The starting design was an 83-residue minibinder that laid two helices and an N-terminal loop against the hydrogenase maturation factor HypA from Sodalis.

Target sequence: MHEAALTQGLVNILLKEAARHQVRSITLVRLKVGRMKAVEPQALVFCFGAFTEGTLAEGAELIIEPVPAVATCRGCGGDFEVIKFHFQCPRCQSRDVVLIQGDELYIESFDA

Starting sequence: MFDWAADGGYSTEEALELLSELAEILSEVIDYLFERNGRLSPRFIASMRRFLLEIAELSDDPEVPREARRYRRRFDRLLRRRR

The predicted pose of the binder on its target:
Amino acid sequence: MHEAALTQGLVNILLKEAARHQVRSITLVRLKVGRMKAVEPQALVFCFGAFTEGTLAEGAELIIEPVPAVATCRGCGGDFEVIKFHFQCPRCQSRDVVLIQGDELYIESFDA
Amino acid sequence: MFDWAADGGYSTEEALELLSELAEILSEVIDYLFERNGRLSPRFIASMRRFLLEIAELSDDPEVPREARRYRRRFDRLLRRRR
Repeated sequence: MHEAALTQGLVNILLKEAARHQVRSITLVRLKVGRMKAVEPQALVFCFGAFTEGTLAEGAELIIEPVPAVATCRGCGGDFEVIKFHFQCPRCQSRDVVLIQGDELYIESFDA
Repeated sequence: MFDWAADGGYSTEEALELLSELAEILSEVIDYLFERNGRLSPRFIASMRRFLLEIAELSDDPEVPREARRYRRRFDRLLRRRR
């Protein structure tokens, strides 16, 4: 998923929620971003600044809270952190694993 | 902020690949903003230039900031052409 398209969608959601709550200005936005989303935080921050210019979120600080990728190995039952899309259990070398965390992308909160 | 690249920084090849991908993102953002607003603000142009330089700092290899400056000059020419 492309950072520009992702950020455009997030900004649209943010502005819709702000309008629903009659918010006049947004000063801070908190995102949860899973490491499996393969997004570069600097690109998200850049796109956010560009797409919020001229909106009630102009100048808002974007806080990106990364969520580590965690998988469960079906071979040995252990959990392990997934680094750089390496889906192999470090304990038993099985590739029969299931991702249980790290695929998140959402606005957690914003301050007005 | 937590380092997304896991703390080791970027190899030259990784940083150059990232610059190429980010240049594509910049092109899309520029097209979108022209479509929406009919122009780009001076604040956005400064932010774009700063963004390219910040990415150049992800690697110690001087080839990375040289490539980032090439992209910056390319975008500066593209922006002048749009007038």

The binder's first helix ran past the target's N-terminus and reached target Phe46 and Phe51. Its second helix covered target Gln42, Ala43, Phe46 and Ala50. At the edges, binder Trp4 lay near target Pro41, while binder Ser41 and Arg43 paired with target Glu53 and Glu58. All structures and binding effects here are computed estimates that would require experimental confirmation.

Following L26V and Y32R in the first helix, the complex showed greatly improved predicted binding. Val26 retained the contact with target Phe46. Tyr32 had touched target Gln8 and Phe51, whereas Arg32 also reached Ala4 and Ala5 and hydrogen-bonded to Gln8. Arginine's long chain and polar tip plausibly suited this partly nonpolar surface, although neither replacement was tested alone. Both were carried into the running best.

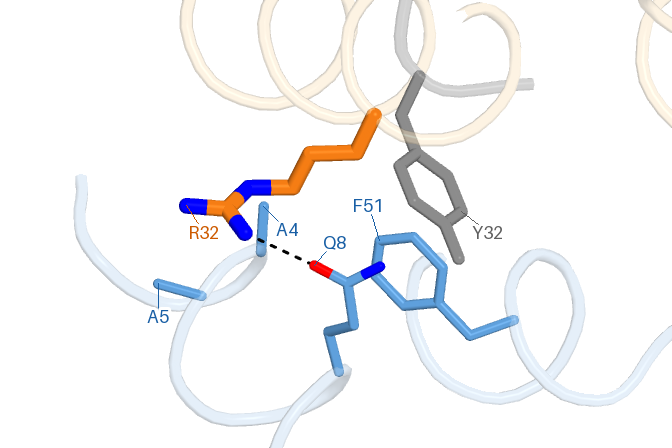
Y32R beside target Ala4, Ala5, Gln8 and Phe51, with the old side chain gray, the new one orange and target residues blue. In every panel, a dashed line is a polar contact in that particular model; only those that persist from model to model count as bonds in the text.

Judged against the running best, E24L, I25E and L33W conferred greatly diminished predicted binding. The variant could not be placed reliably. Position 24 had lacked a lasting contact, but Ile25 had rested against target Glu3, and Leu33 against target Ala50 and Phe51. Charge repulsion at 25 or crowding at 33 may have contributed.

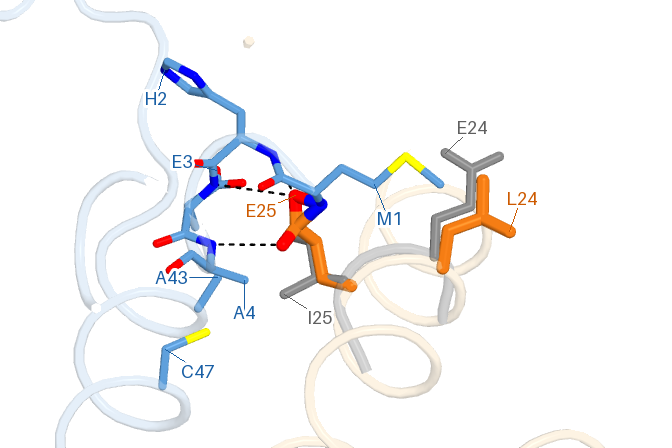
I25E and E24L near target Met1, His2, Glu3, Ala4, Ala43 and Cys47.

M1Q, R36A and F51L rendered the binder less potent in the prediction. Gln1 lost methionine's contacts with target Val39 and Glu40. Ala36 could not supply arginine's hydrogen bond to the backbone of target Phe51. In the second helix, Leu51 kept target Phe46 but gave up Gln42 and Ala43, suggesting that it covered less surface than the aromatic ring.

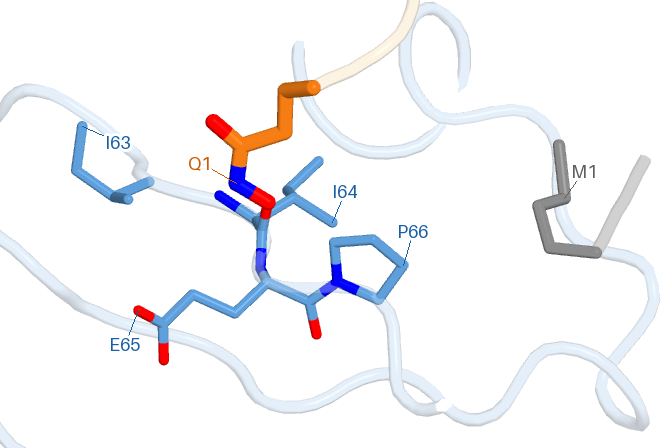
M1Q near target Ile63, Ile64, Glu65 and Pro66, with the old binder laid onto the new pose.

The bottom line on F2L, E24M and R32Q was poorer predicted binding. Leu2 moved from the fringe of target Glu40 and Pro41 to Gln42, and Met24 found target Met1. The shorter Gln32, however, kept only target Phe51, losing Ala4, Ala5 and the Gln8 hydrogen bond. That loss may have outweighed the additions.

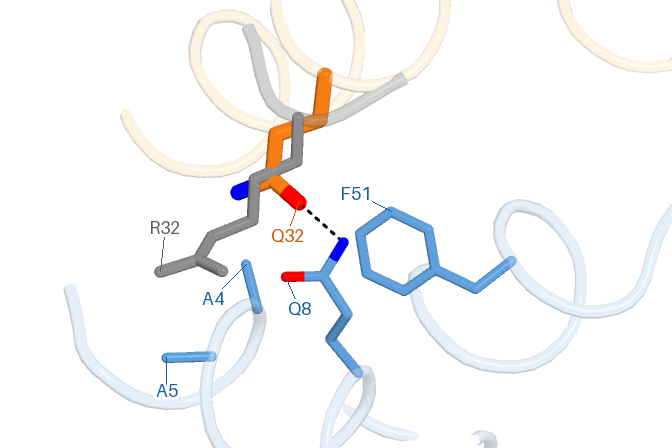
R32Q beside target Ala4, Ala5, Gln8 and Phe51.

Following M1I and R36F, the modelled complex showed severely impaired binding. Neither new side chain engaged the target consistently, so the former contacts with target Val39, Glu40 and Phe51 disappeared. Phenylalanine has no side-chain donor to replace the hydrogen bond from Arg36.

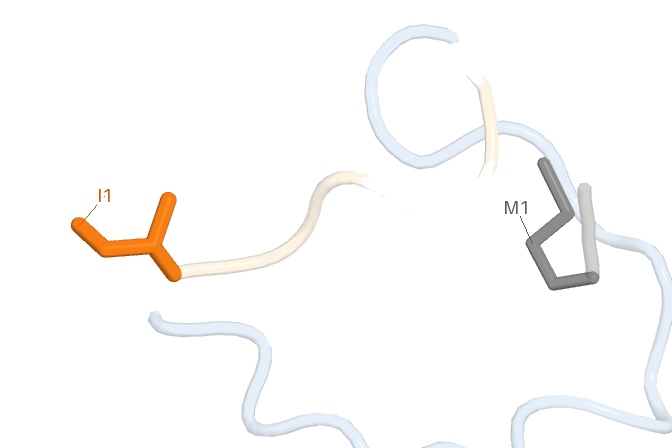
M1I with the old binder laid onto the new pose and no target residue close enough to draw.

Judged against the running best, E24R and R32H conferred much weaker predicted binding. Position 24 remained unengaged. His32, like glutamine before it, touched only target Phe51 and apparently lacked the reach for Gln8. Binder Glu28 also left target Ala4, and binder Glu21 approached the like-charged target Glu3.

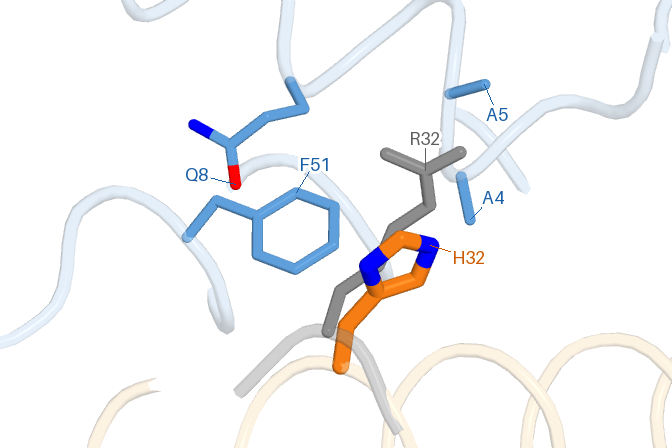
R32H beside target Ala4, Ala5, Gln8 and Phe51.

M1Y, F44Y and F51Y rendered the binder far less potent in the prediction, with no dependable binding arrangement. Met1 had lain against target Val39 and Glu40, and both second-helix phenylalanines against target Phe46 and its neighbours. Added hydroxyls may have been costly on that largely nonpolar surface, but their effect was not separated from that of Tyr1.

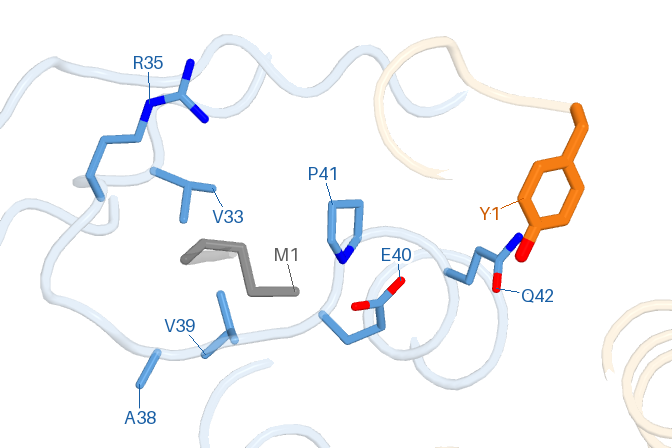
M1Y laid onto the earlier pose, near target Arg35, Val39, Glu40 and Pro41.

The bottom line on I25R, S41N and R43N was much poorer predicted binding. The model gave no trustworthy placement. Ile25 had contacted target Glu3, Ser41 had hydrogen-bonded to target Glu53, and Arg43 had formed a salt bridge with target Glu58. Neutral asparagine could not reproduce that charge pairing, and arginine may have fitted poorly in isoleucine's place.

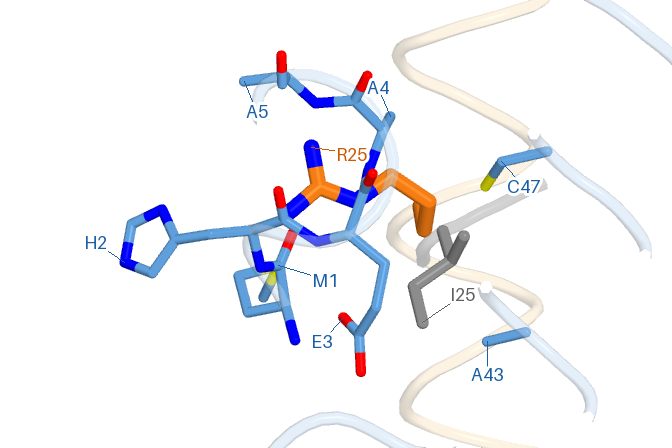
I25R laid onto the earlier pose, near target Glu3, Ala4, Ala43 and Cys47.

Following A5L, V26L and R32Y, the complex showed greatly impaired predicted binding. Leu5 only grazed target Glu40, where alanine had been unengaged, and the other replacements restored the starting residues. Leu26 still met target Phe46. Tyr32 hydrogen-bonded to target Gln8 but missed Ala4 and Ala5, suggesting that the hydrogen bond alone did not account for the earlier gain.

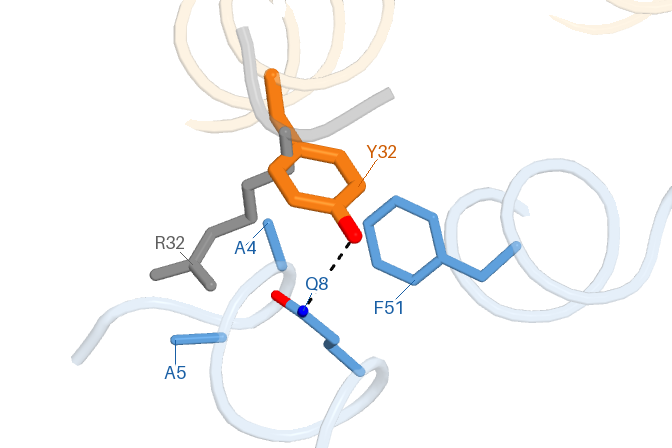
R32Y beside target Ala4, Ala5, Gln8 and Phe51.

Judged against the running best, L33M and R36H conferred sharply diminished predicted binding. Met33 kept target Ala50 but lost target Phe51, and His36 lost both the side-chain contact and the backbone hydrogen bond to that same residue. Branched leucine and long arginine seemed better suited to enclosing it.

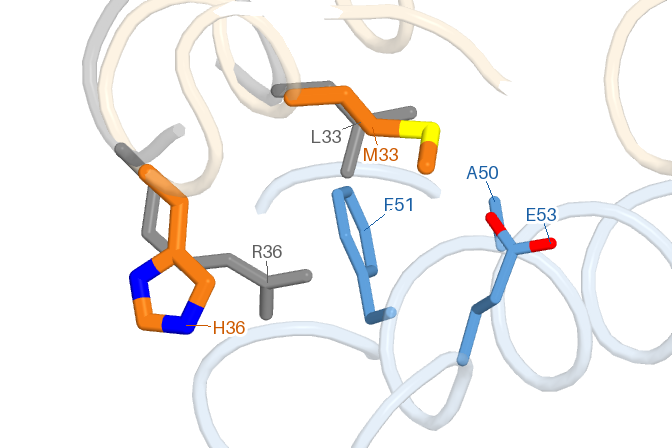
L33M and R36H beside target Ala50, Phe51 and Glu53.

D3G and S47R rendered the binder neither appreciably more nor less potent in the prediction. Gly3 gave up a marginal contact with target Arg35. Arg47 lay against target Phe46 and Gly49, where serine had only brushed Phe46. The extra contact brought no evident net benefit, and the running best was unchanged.

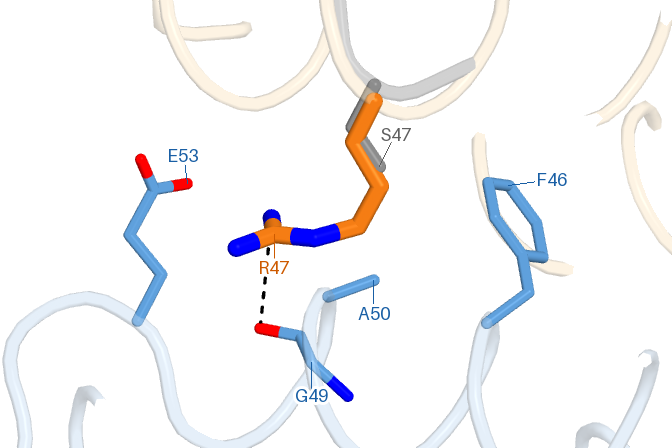
S47R beside target Phe46, Gly49, Ala50 and Glu53.

The bottom line on A5Y, E24M and L33F was poorer predicted binding. Tyr5 gained target Pro41, while position 24 stayed unengaged. Phe33 retained target Ala50 but exchanged Phe51 for Glu53, and binder Arg32 lost target Ala4. Trading an aromatic neighbour for an acidic one was probably unfavorable for a nonpolar ring.

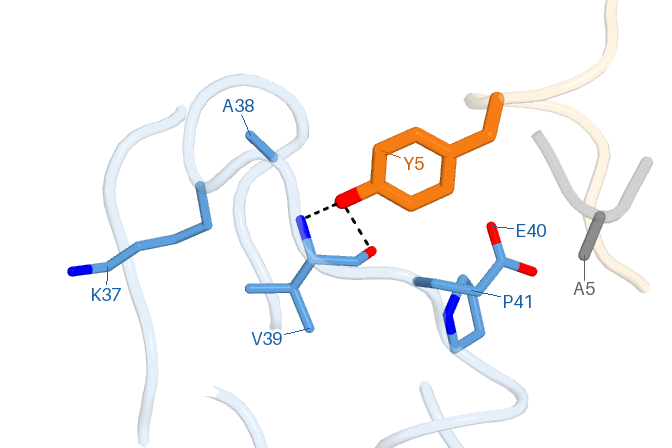
A5Y near target Ala38, Val39, Glu40 and Pro41, with the old binder laid onto the new pose.

Following M1H, V29M and S41K, the modelled complex showed severely impaired binding. His1 lost target Val39 and Glu40, and Lys41 touched target Glu53 without serine's hydrogen bond. Met29 added target Ala4 and Cys47 to valine's Phe46 and Phe51 contacts, but binder Arg32 lost target Ala4, Ala5 and Gln8. The longer methionine may have displaced this neighbour, one helical turn away.

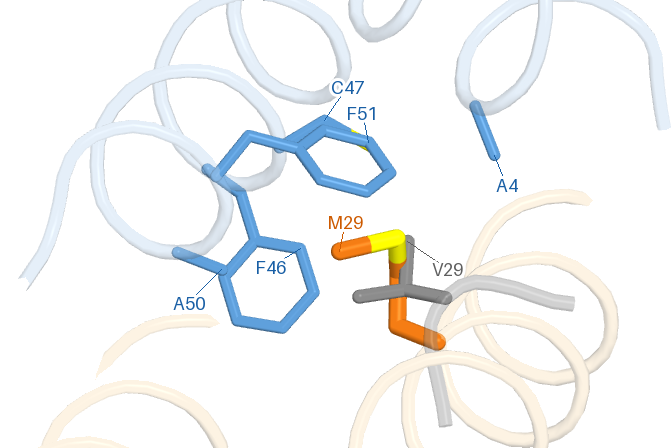
V29M beside target Ala4, Phe46, Cys47, Ala50 and Phe51.

Judged against the running best, M1A and F51W conferred diminished predicted binding. Ala1 made none of methionine's contacts. Trp51 kept target Ala43 and Phe46 but lost Gln42, and binder Ile25 parted from target Glu3. Since leucine had also lost Gln42, position 51 appeared to depend on shape more than on bulk.

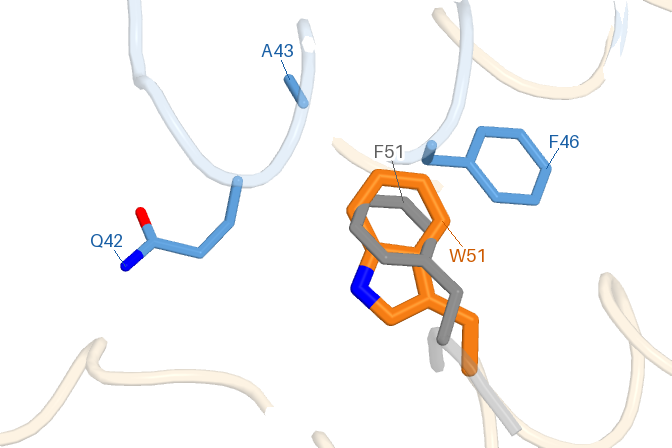
F51W beside target Gln42, Ala43 and Phe46.

F2M, R32L and S41I rendered the binder far less potent in the prediction, leaving its placement uncertain. Phe2 had only skimmed target Glu40 and Pro41. Arg32 and Ser41, however, had hydrogen-bonded to target Gln8 and Glu53, which their nonpolar replacements could not do.

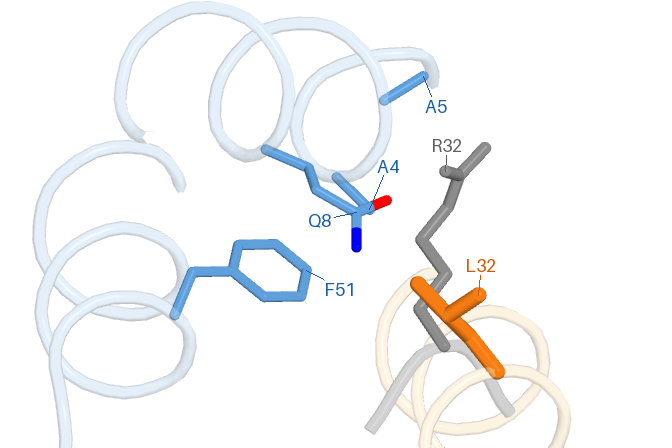
R32L laid onto the earlier pose, beside target Ala4, Ala5, Gln8 and Phe51.

The bottom line on M1Q, E21R and M48A was improved predicted binding. Gln1 traded target Val39 and Glu40 for light contact with Arg35 and Pro66, and Ala48 only brushed target Phe46, against which methionine had rested. Glu21, in the first helix, had lacked a lasting partner, whereas Arg21 formed salt bridges with target Glu3 and Glu40. Charge reversal between these acids was the likeliest source of the gain, although it was not isolated. The result also suggested that losing Met1 did not itself explain the earlier declines. This variant became the running best.

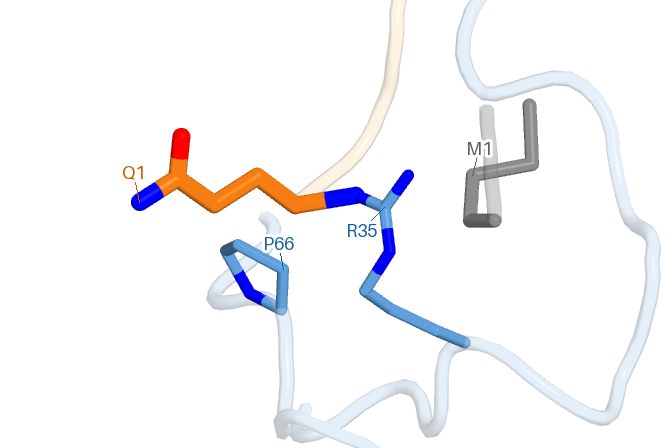
M1Q near target Arg35 and Pro66, with the old binder laid onto the new pose.

The best design overall carried M1Q, E21R, L26V, Y32R and M48A. Its interface was modelled with confidence, and its predicted binding was far better than that of the starting design.

Final sequence: QFDWAADGGYSTEEALELLSRLAEIVSEVIDRLFERNGRLSPRFIASARRFLLEIAELSDDPEVPREARRYRRRFDRLLRRRR

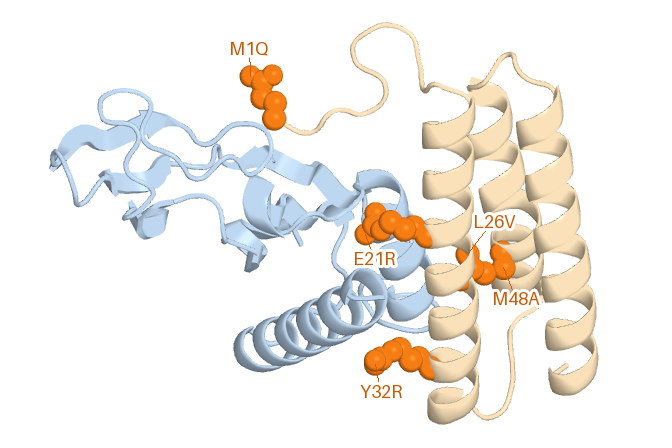
The final complex, with the target pale blue, the binder pale orange and side chains differing from the start as orange spheres.

Taken together, the predictions favored a closely fitted nonpolar core over target Phe46, Ala50 and Phe51, supplied by binder Val26, Val29, Leu33 and Phe44, with binder Phe51 bridging target Gln42 and Phe46. Around it, they favored long, basic side chains: binder Arg21 between target Glu3 and Glu40, Arg32 along the target's N-terminal helix to Gln8, Arg36 at the backbone of target Phe51, and Arg43 at target Glu58. Binder Ile25 beside target Glu3 and the small hydrogen-bonding Ser41 beside target Glu53 completed the site.

Because replacements were made in groups, the cautions for individual positions remain inferences. The predictions disfavored a charge at binder position 25, larger side chains at 29 and 33, tyrosine in place of the core phenylalanines, and the loss of arginine at 32, 36 or 43. Additional contacts at the periphery did not appear to compensate for disturbing these positions.